# Residue replacements in a minibinder against arsenate reductase

The target was arsenate reductase from an Ignavibacteriales bacterium.

Target sequence: MKSLNKIKVYEKPTCTTCRKIAKAFSELGVDFEKINYYIDPFTKSKLKSLLIKMKMKPSELLRKNDEAFKKLKSQIEKLNENEILDLMIKNPDLVQRPIVEKGDKAILARPPERIKEII

Starting binder sequence: SRRARRAELRRRYEELVRELEKYEELLREDRRFELAKEFAEELLREFESGRVGAEEFEEQLETIIEQLAMLREEFERAARQ

In silico complex, binder last:
Amino acid sequence: MKSLNKIKVYEKPTCTTCRKIAKAFSELGVDFEKINYYIDPFTKSKLKSLLIKMKMKPSELLRKNDEAFKKLKSQIEKLNENEILDLMIKNPDLVQRPIVEKGDKAILARPPERIKEII
Amino acid sequence: SRRARRAELRRRYEELVRELEKYEELLREDRRFELAKEFAEELLREFESGRVGAEEFEEQLETIIEQLAMLREEFERAARQ
Repeated sequence: MKSLNKIKVYEKPTCTTCRKIAKAFSELGVDFEKINYYIDPFTKSKLKSLLIKMKMKPSELLRKNDEAFKKLKSQIEKLNENEILDLMIKNPDLVQRPIVEKGDKAILARPPERIKEII
Repeated sequence: SRRARRAELRRRYEELVRELEKYEELLREDRRFELAKEFAEELLREFESGRVGAEEFEEQLETIIEQLAMLREEFERAARQ
């Protein structure tokens, strides 16, 4: 049976911030699970759950400095929040990472020091 | 049957709406409540338009119900202190 309070980190493994978080948790002896959302994609239900816990709209979770966003910027500007959410499900490059979830709480760990809010 | 399944899902949605209304005044400025409400309203529009089927509707509806229950419990606990 999985621990209900086990920390989950939604990440892209090559992301520098994601590696910093994993190192910090290991050094602190914090048990955590890595979830590569390129291999195990967000369902719409899961991403909604994380957004609610983070207190963020879909548009606030967009990676605005990424080339995928820049390519789609004019399209995104015409979309409502639900349409942005659907686009993020189809285009994982648009999603900011890492996301850290523990029970009823979640945070976007940018900067990585924000993990202190959830451990 | 599909017809019975859809009627049951609509009843569950209506229960969610009543729960949202019950806590509206207490929680209307909580961003999590606002997001849950917005997600629920859009989910119904998607279901009625046929963009979302019964299985996906049920999954997403359960998620919103769980989040609202969590929020309600948190605020009720805080109110007892």

All structures and effects on binding were predicted by computation, and none was measured.

## Mutant 1

Arg31Tyr/Glu46Val was predicted to be strongly damaging relative to the starting binder, the first parent sequence. Both positions lay on binder helix 2. Arg31 had formed a salt bridge with target Glu60, while Glu46 had paired with target Lys44 and hydrogen-bonded to target Asn82. The mutant could not be placed reliably on the target. Losing two charge pairs was a plausible cause, although the share of each replacement was unknown.

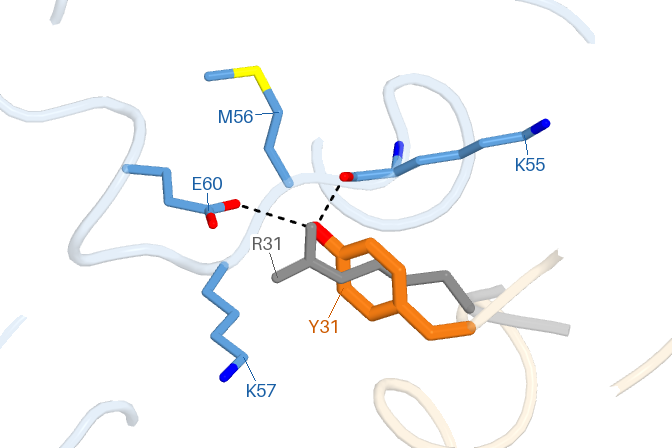
Arg31Tyr beside target Lys55, Met56, Lys57 and Glu60, with the old side chain in gray, the new one in orange and target residues in blue. The close-ups each come from a single predicted structure, whose polar contacts are dashed; a bond that most other predictions lack is treated as absent in the text.

## Mutant 2

Glu42Ser, on helix 2, was predicted to be tolerated, with essentially no change. The glutamate had rested against target Asn82 and hydrogen-bonded to it. With the shorter serine, the binder adopted a different pose, in which Ser42 hydrogen-bonded to target Lys12. The result therefore did not show that serine suited the original site, and the parent sequence was retained.

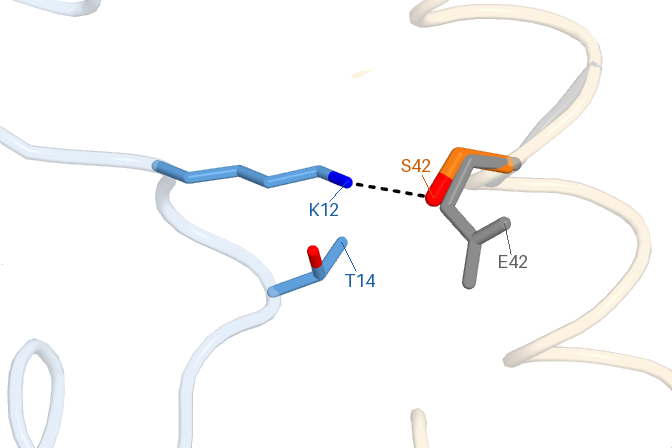
Glu42Ser near target Lys12 and Thr14, with the old binder superimposed on the new pose.

## Mutant 3

Arg2Ile/Phe39Glu/Gln67Val/Met70Glu was predicted to be severely damaging, and no dependable complex emerged. Phe39, on helix 2, had nestled among target Lys48, Leu51, Ile52 and Pro58, a largely nonpolar patch where burying a carboxylate would probably be costly. On helix 3, valine could not reproduce the hydrogen bond from Gln67 to target Ser49, and Glu70 may have been repelled by target Asp104. Arg2, on helix 1, had made no lasting contact.

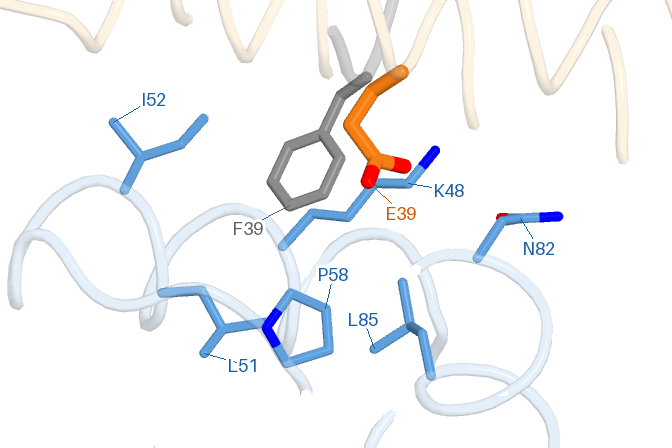
Phe39Glu, overlaid on the earlier pose, among target Lys48, Leu51, Ile52 and Pro58.

## Mutant 4

Thr63Val, on helix 3, was predicted to be advantageous. Valine lay against target Ser45 and Ser49 just as threonine had, and binder Glu59 gained a hydrogen bond to target Ser45. Valine has nearly the shape of threonine but carries a methyl group in place of the hydroxyl. Because that hydroxyl had formed no hydrogen bond with the target, removing it may have made the side chain easier to bury. This mutant became the parent sequence.

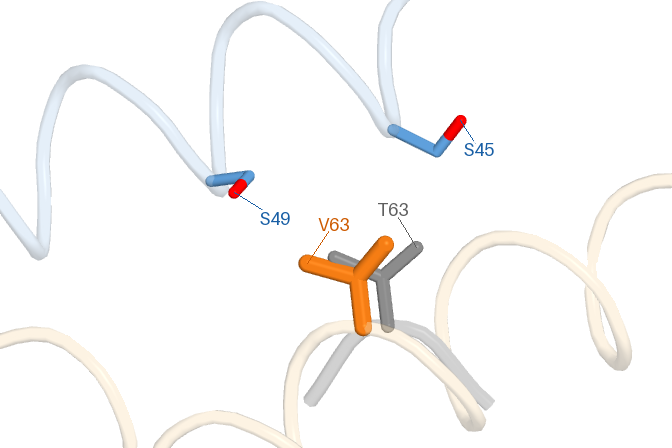
Thr63Val beside target Ser45 and Ser49.

## Mutant 5

For Glu42Gln, the predicted effect was strongly damaging. Glutamine still touched target Asn82, but the hydrogen bond was gone. The two side chains are similar in size, which suggested that this pose depended on the carboxylate, as a hydrogen-bond acceptor or as a negative charge near a lysine-rich surface. Serine had been tolerated here only in a different pose.

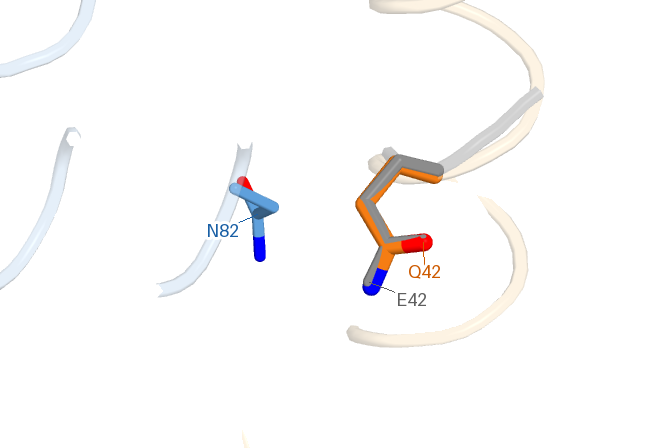
Glu42Gln beside target Asn82.

## Mutant 6

Ala36Val/Met70Ile was predicted to be advantageous. On helix 2, Ala36 had only grazed target Ile52, whereas the larger valine packed against it. On helix 3, isoleucine preserved the contact that methionine had made with target Asp104. Fuller hydrophobic coverage of target Ile52 was a reasonable explanation, but the less flexible side chain at position 70 could also have helped, and neither was tested alone. Both replacements entered the parent sequence.

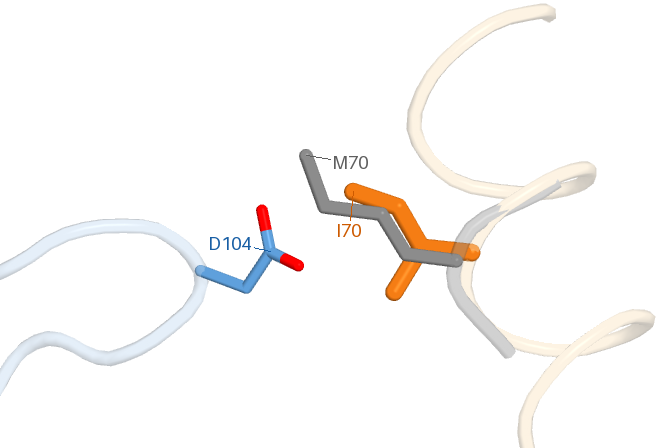
Met70Ile beside target Asp104.

## Mutant 7

Together, Glu34Gln/Leu44Arg/Glu55Ala/Glu56Asp were predicted to be advantageous. Binder positions 34 and 44 lay on helix 2, and 55 and 56 on helix 3. Only Glu56 had reached the target, brushing its Lys44, and none of the new side chains made a persistent contact. The contacts thus did not explain the gain. All four replacements were carried forward into the parent sequence.

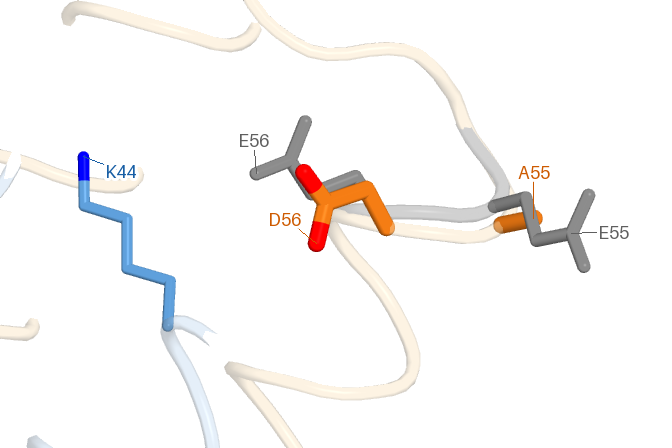
Glu56Asp and Glu55Ala, shown with target Lys44.

## Mutant 8

Glu14Arg/Val52Ile/Ala55Glu/Glu59Asp was predicted to be highly damaging. The first three binder positions, on helix 1, a loop and helix 3 respectively, had no stable contact with the target before or after. Glu59 had leaned on target Ser45, which aspartate, one methylene shorter, scarcely reached. This loss may have contributed, but it did not clearly account for so large an effect.

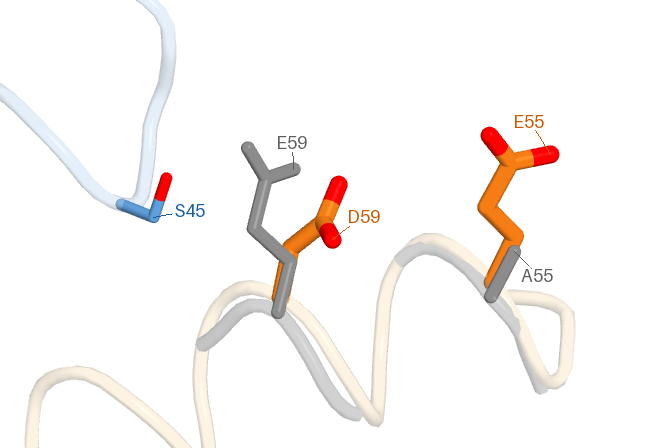
Glu59Asp and Ala55Glu, shown with target Ser45.

## Mutant 9

The combination Glu46Ser/Val63Leu/Gln67Tyr/Ile70Tyr was predicted to be severely damaging, and its position on the target was uncertain. Serine could not supply the salt bridge from Glu46 to target Lys44. The other replacements all enlarged one face of helix 3, which had fitted against target Ser45, Ser49, Ile52, Lys53 and Asp104. The added bulk may have held the surfaces apart.

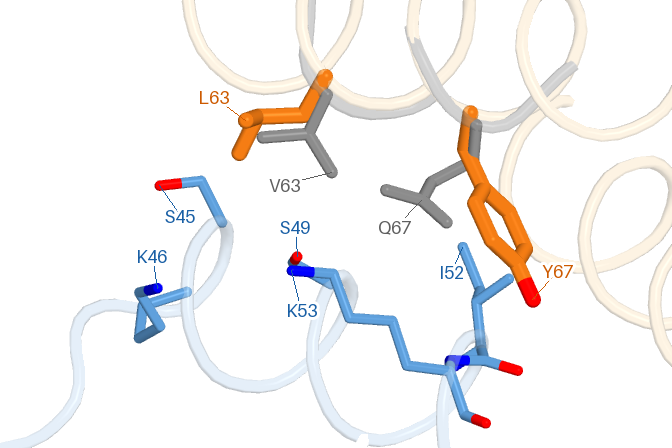
Gln67Tyr and Val63Leu, overlaid on the earlier pose, near target Ser45, Ser49, Ile52 and Lys53.

## Mutant 10

Arg31His/Arg32Asp/Glu59Ala/Ile70His had a strongly damaging predicted effect and gave no reliable bound structure. Both arginines had lain against target Lys55, with Arg31 also pairing with target Glu60 and Arg32 touching target Ile52. An aspartate near a lysine might seem attractive, but the shorter side chains probably sacrificed this packing. Contacts from Glu59 to target Ser45 and from Ile70 to target Asp104 may also have suffered.

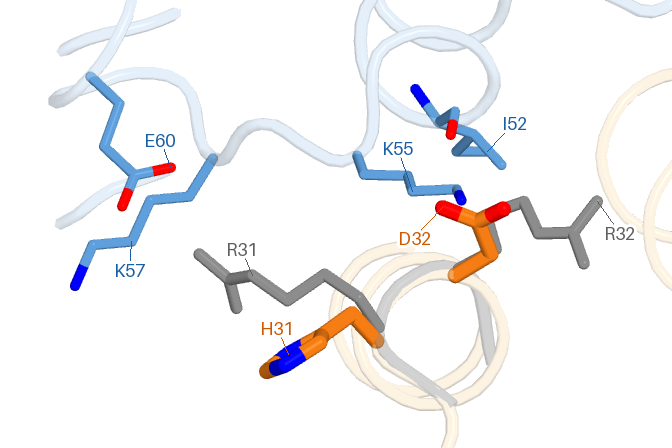
Arg31His and Arg32Asp, overlaid on the earlier pose, near target Ile52, Lys55, Lys57 and Glu60.

## Mutant 11

Arg31Gln/Leu35Gln/Phe39Ser/Gln67Met was predicted to be very damaging. Leu35 had covered target Ile52, Lys55, Met56 and Lys57, one helical turn from Phe39. Making both residues polar probably removed the hydrophobic center of the interface, consistent with the lack of a well-defined complex. The mutant also gave up the charge that paired with target Glu60 and altered the side chain beside target Lys53.

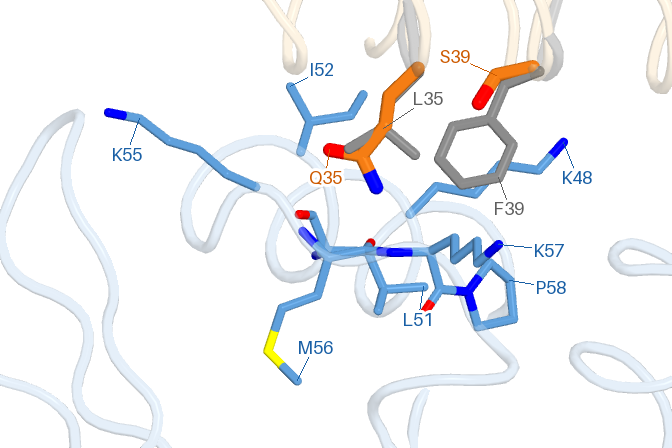
Leu35Gln and Phe39Ser, overlaid on the earlier pose, facing target Leu51, Ile52, Met56 and Pro58.

## Mutant 12

With Arg31Tyr/Phe39Trp, the predicted effect was severely damaging, and no convincing binding mode was found. Tryptophan kept position 39 aromatic but may have been too large for the space among target Lys48, Leu51, Ile52 and Pro58. Tyrosine could not form the salt bridge to target Glu60, however, so the ring size could not be blamed alone.

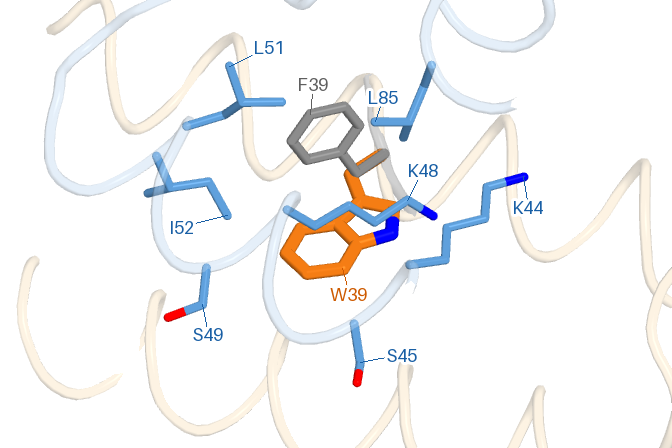
Phe39Trp, overlaid on the earlier pose, near target Lys48, Leu51, Ile52 and Leu85.

## Mutant 13

Glu14Arg/Glu42Ser/Leu43Ala/Gln67Leu was predicted to be strongly damaging, leaving the binder without a clear placement. In the parent sequence, Glu42 had hydrogen-bonded to target Asn82, Leu43 had lightly touched target Lys48, and Gln67 had lain across target Ile52 and Lys53. Glu14 had no regular partner on the target. Several losses may have added up, but none was isolated.

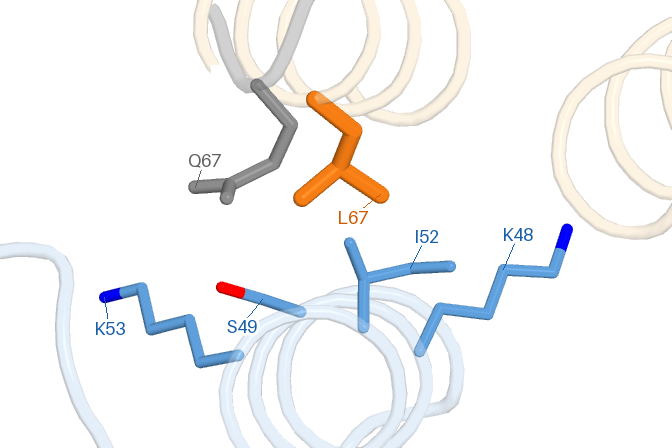
Gln67Leu near target Lys48, Ser49, Ile52 and Lys53.

## Mutant 14

Val36Met/Glu42His/Gln60Asp/Ile70Asn was predicted to be highly damaging, and the complex could not be modelled with confidence. Gln60, on helix 3, had contacted target Lys44 and Ser45 and hydrogen-bonded to target Lys48. Aspartate offered a complementary charge but perhaps too little reach. The accompanying replacements changed the side chains meeting target Ile52, Asn82 and Asp104, any of which could have mattered.

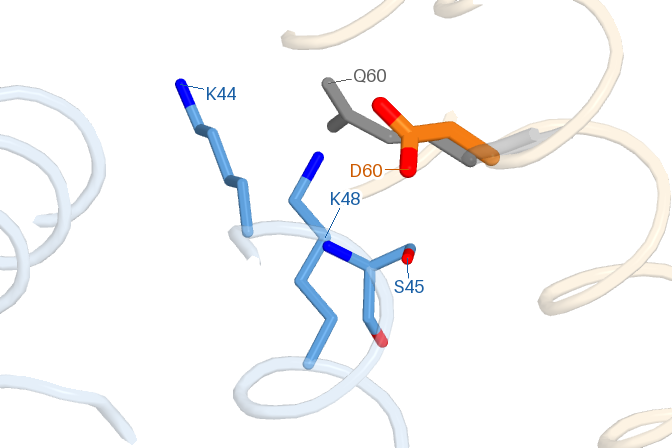
Gln60Asp, overlaid on the earlier pose, near target Lys44, Ser45 and Lys48.

## Mutant 15

For Arg32Trp/Phe39Trp/Glu46Gly/Gln67Trp, the predicted result was strongly damaging, and the binder sat differently. Trp67 took over the target patch of Lys48, Leu51, Ile52 and Pro58 and hydrogen-bonded to the backbone of target Met56. Trp39 moved to target Lys55, while Trp32 met target Ser45, Lys48 and Ile52 and hydrogen-bonded to target Ser49. Gly46 retained none of the glutamate's contacts. The new aromatic packing apparently did not compensate for the arrangement it displaced.

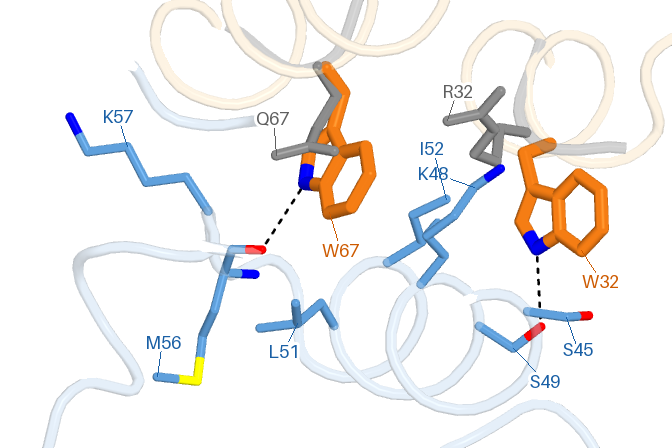
Gln67Trp and Arg32Trp near target Lys48, Ser49, Ile52 and Met56, with the old binder superimposed on the new pose.

## Mutant 16

Phe39Glu/Glu59Asn/Gln60Phe/Gln67Leu was predicted to be severely damaging and yielded no trustworthy pose. As in mutant 3, a charged side chain replaced the ring that had faced target Leu51, Ile52 and Pro58. Phenylalanine at binder position 60 also could not keep the hydrogen bond to target Lys48. Extra hydrophobicity on helix 3 seemingly offered no substitute for these interactions.

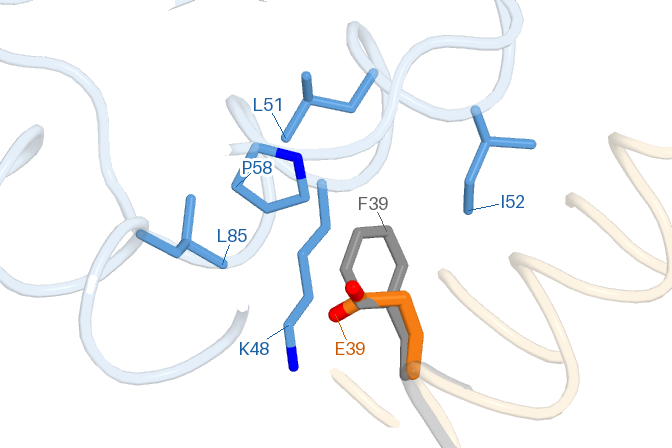
Phe39Glu, overlaid on the earlier pose, among target Lys48, Leu51, Ile52, Pro58 and Leu85.

## Mutant 17

The pair Glu42Ser/Glu59Asn was predicted to be very damaging. The binder shifted, so that Ser42 only skimmed target Lys12 and Thr14, and Asn59 lacked the former contact with target Ser45. Glu42Ser had also changed the pose in mutant 2, suggesting that Glu42 helped to orient the binder. The poorer outcome here could have reflected either Glu59Asn or the different parent sequence.

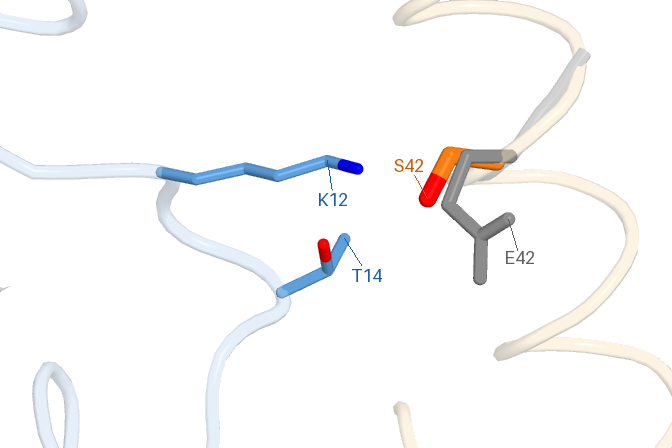
Glu42Ser near target Lys12 and Thr14, with the old binder superimposed on the new pose.

## Mutant 18

Phe39Val alone was predicted to be strongly damaging, with no reliable complex. Valine is hydrophobic but was probably too small to span target Lys48, Leu51, Ile52 and Pro58 as the ring had. This single replacement isolated the importance of position 39 and indicated that nonpolar character was not sufficient there.

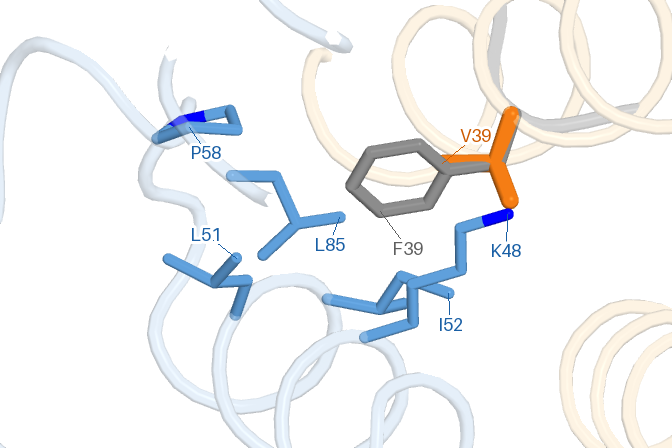
Phe39Val, overlaid on the earlier pose, among target Lys48, Leu51, Ile52, Pro58 and Leu85.

## The final design and what the predictions favored

The best design was mutant 7, which carried Glu34Gln/Ala36Val/Leu44Arg/Glu55Ala/Glu56Asp/Thr63Val/Met70Ile. It was predicted to be far better than the starting binder, and its interface was modelled with confidence.

Final binder sequence: SRRARRAELRRRYEELVRELEKYEELLREDRRFQLVKEFAEELRREFESGRVGAADFEEQLEVIIEQLAILREEFERAARQ

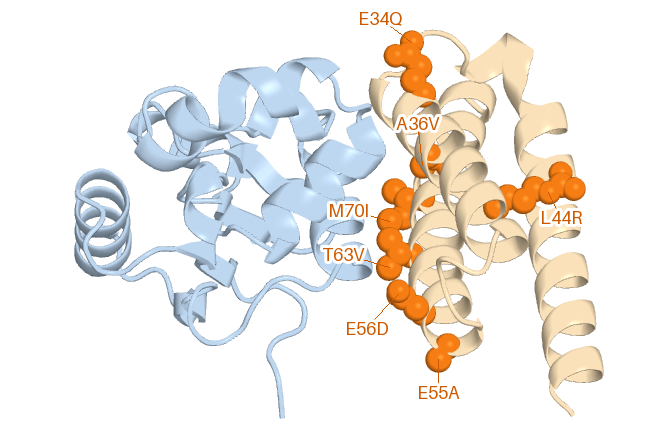
The final complex, with the target in pale blue, the binder in pale orange and side chains that differ from the start as orange spheres.

The predictions favored a binder that laid helices 2 and 3 around target Ile52. Its hydrophobic center consisted of phenylalanine at position 39, supported by the aliphatic Leu35 and Val36. On helix 3, valine was preferred to threonine at position 63, Gln67 covered target Ile52 and Lys53, and Ile70 met target Asp104. Val36 and Ile70 were favored as a pair.

Long polar side chains bordered this center. Arg31 paired with target Glu60, Arg32 lay along target Lys55, Glu46 paired with target Lys44, and both Glu42 and Glu46 hydrogen-bonded to target Asn82. Glu59 and Gln60 reached target Ser45 and Lys48, respectively. The evidence was most direct for Phe39, Glu42 and Val63, whose positions were tested singly.

The predictions argued against shrinking Phe39 to valine or neutralizing Glu42 to glutamine. Less directly, the combined replacements argued against making the center polar, shortening the bordering side chains, removing their salt bridges, or crowding the interface with larger aromatic rings.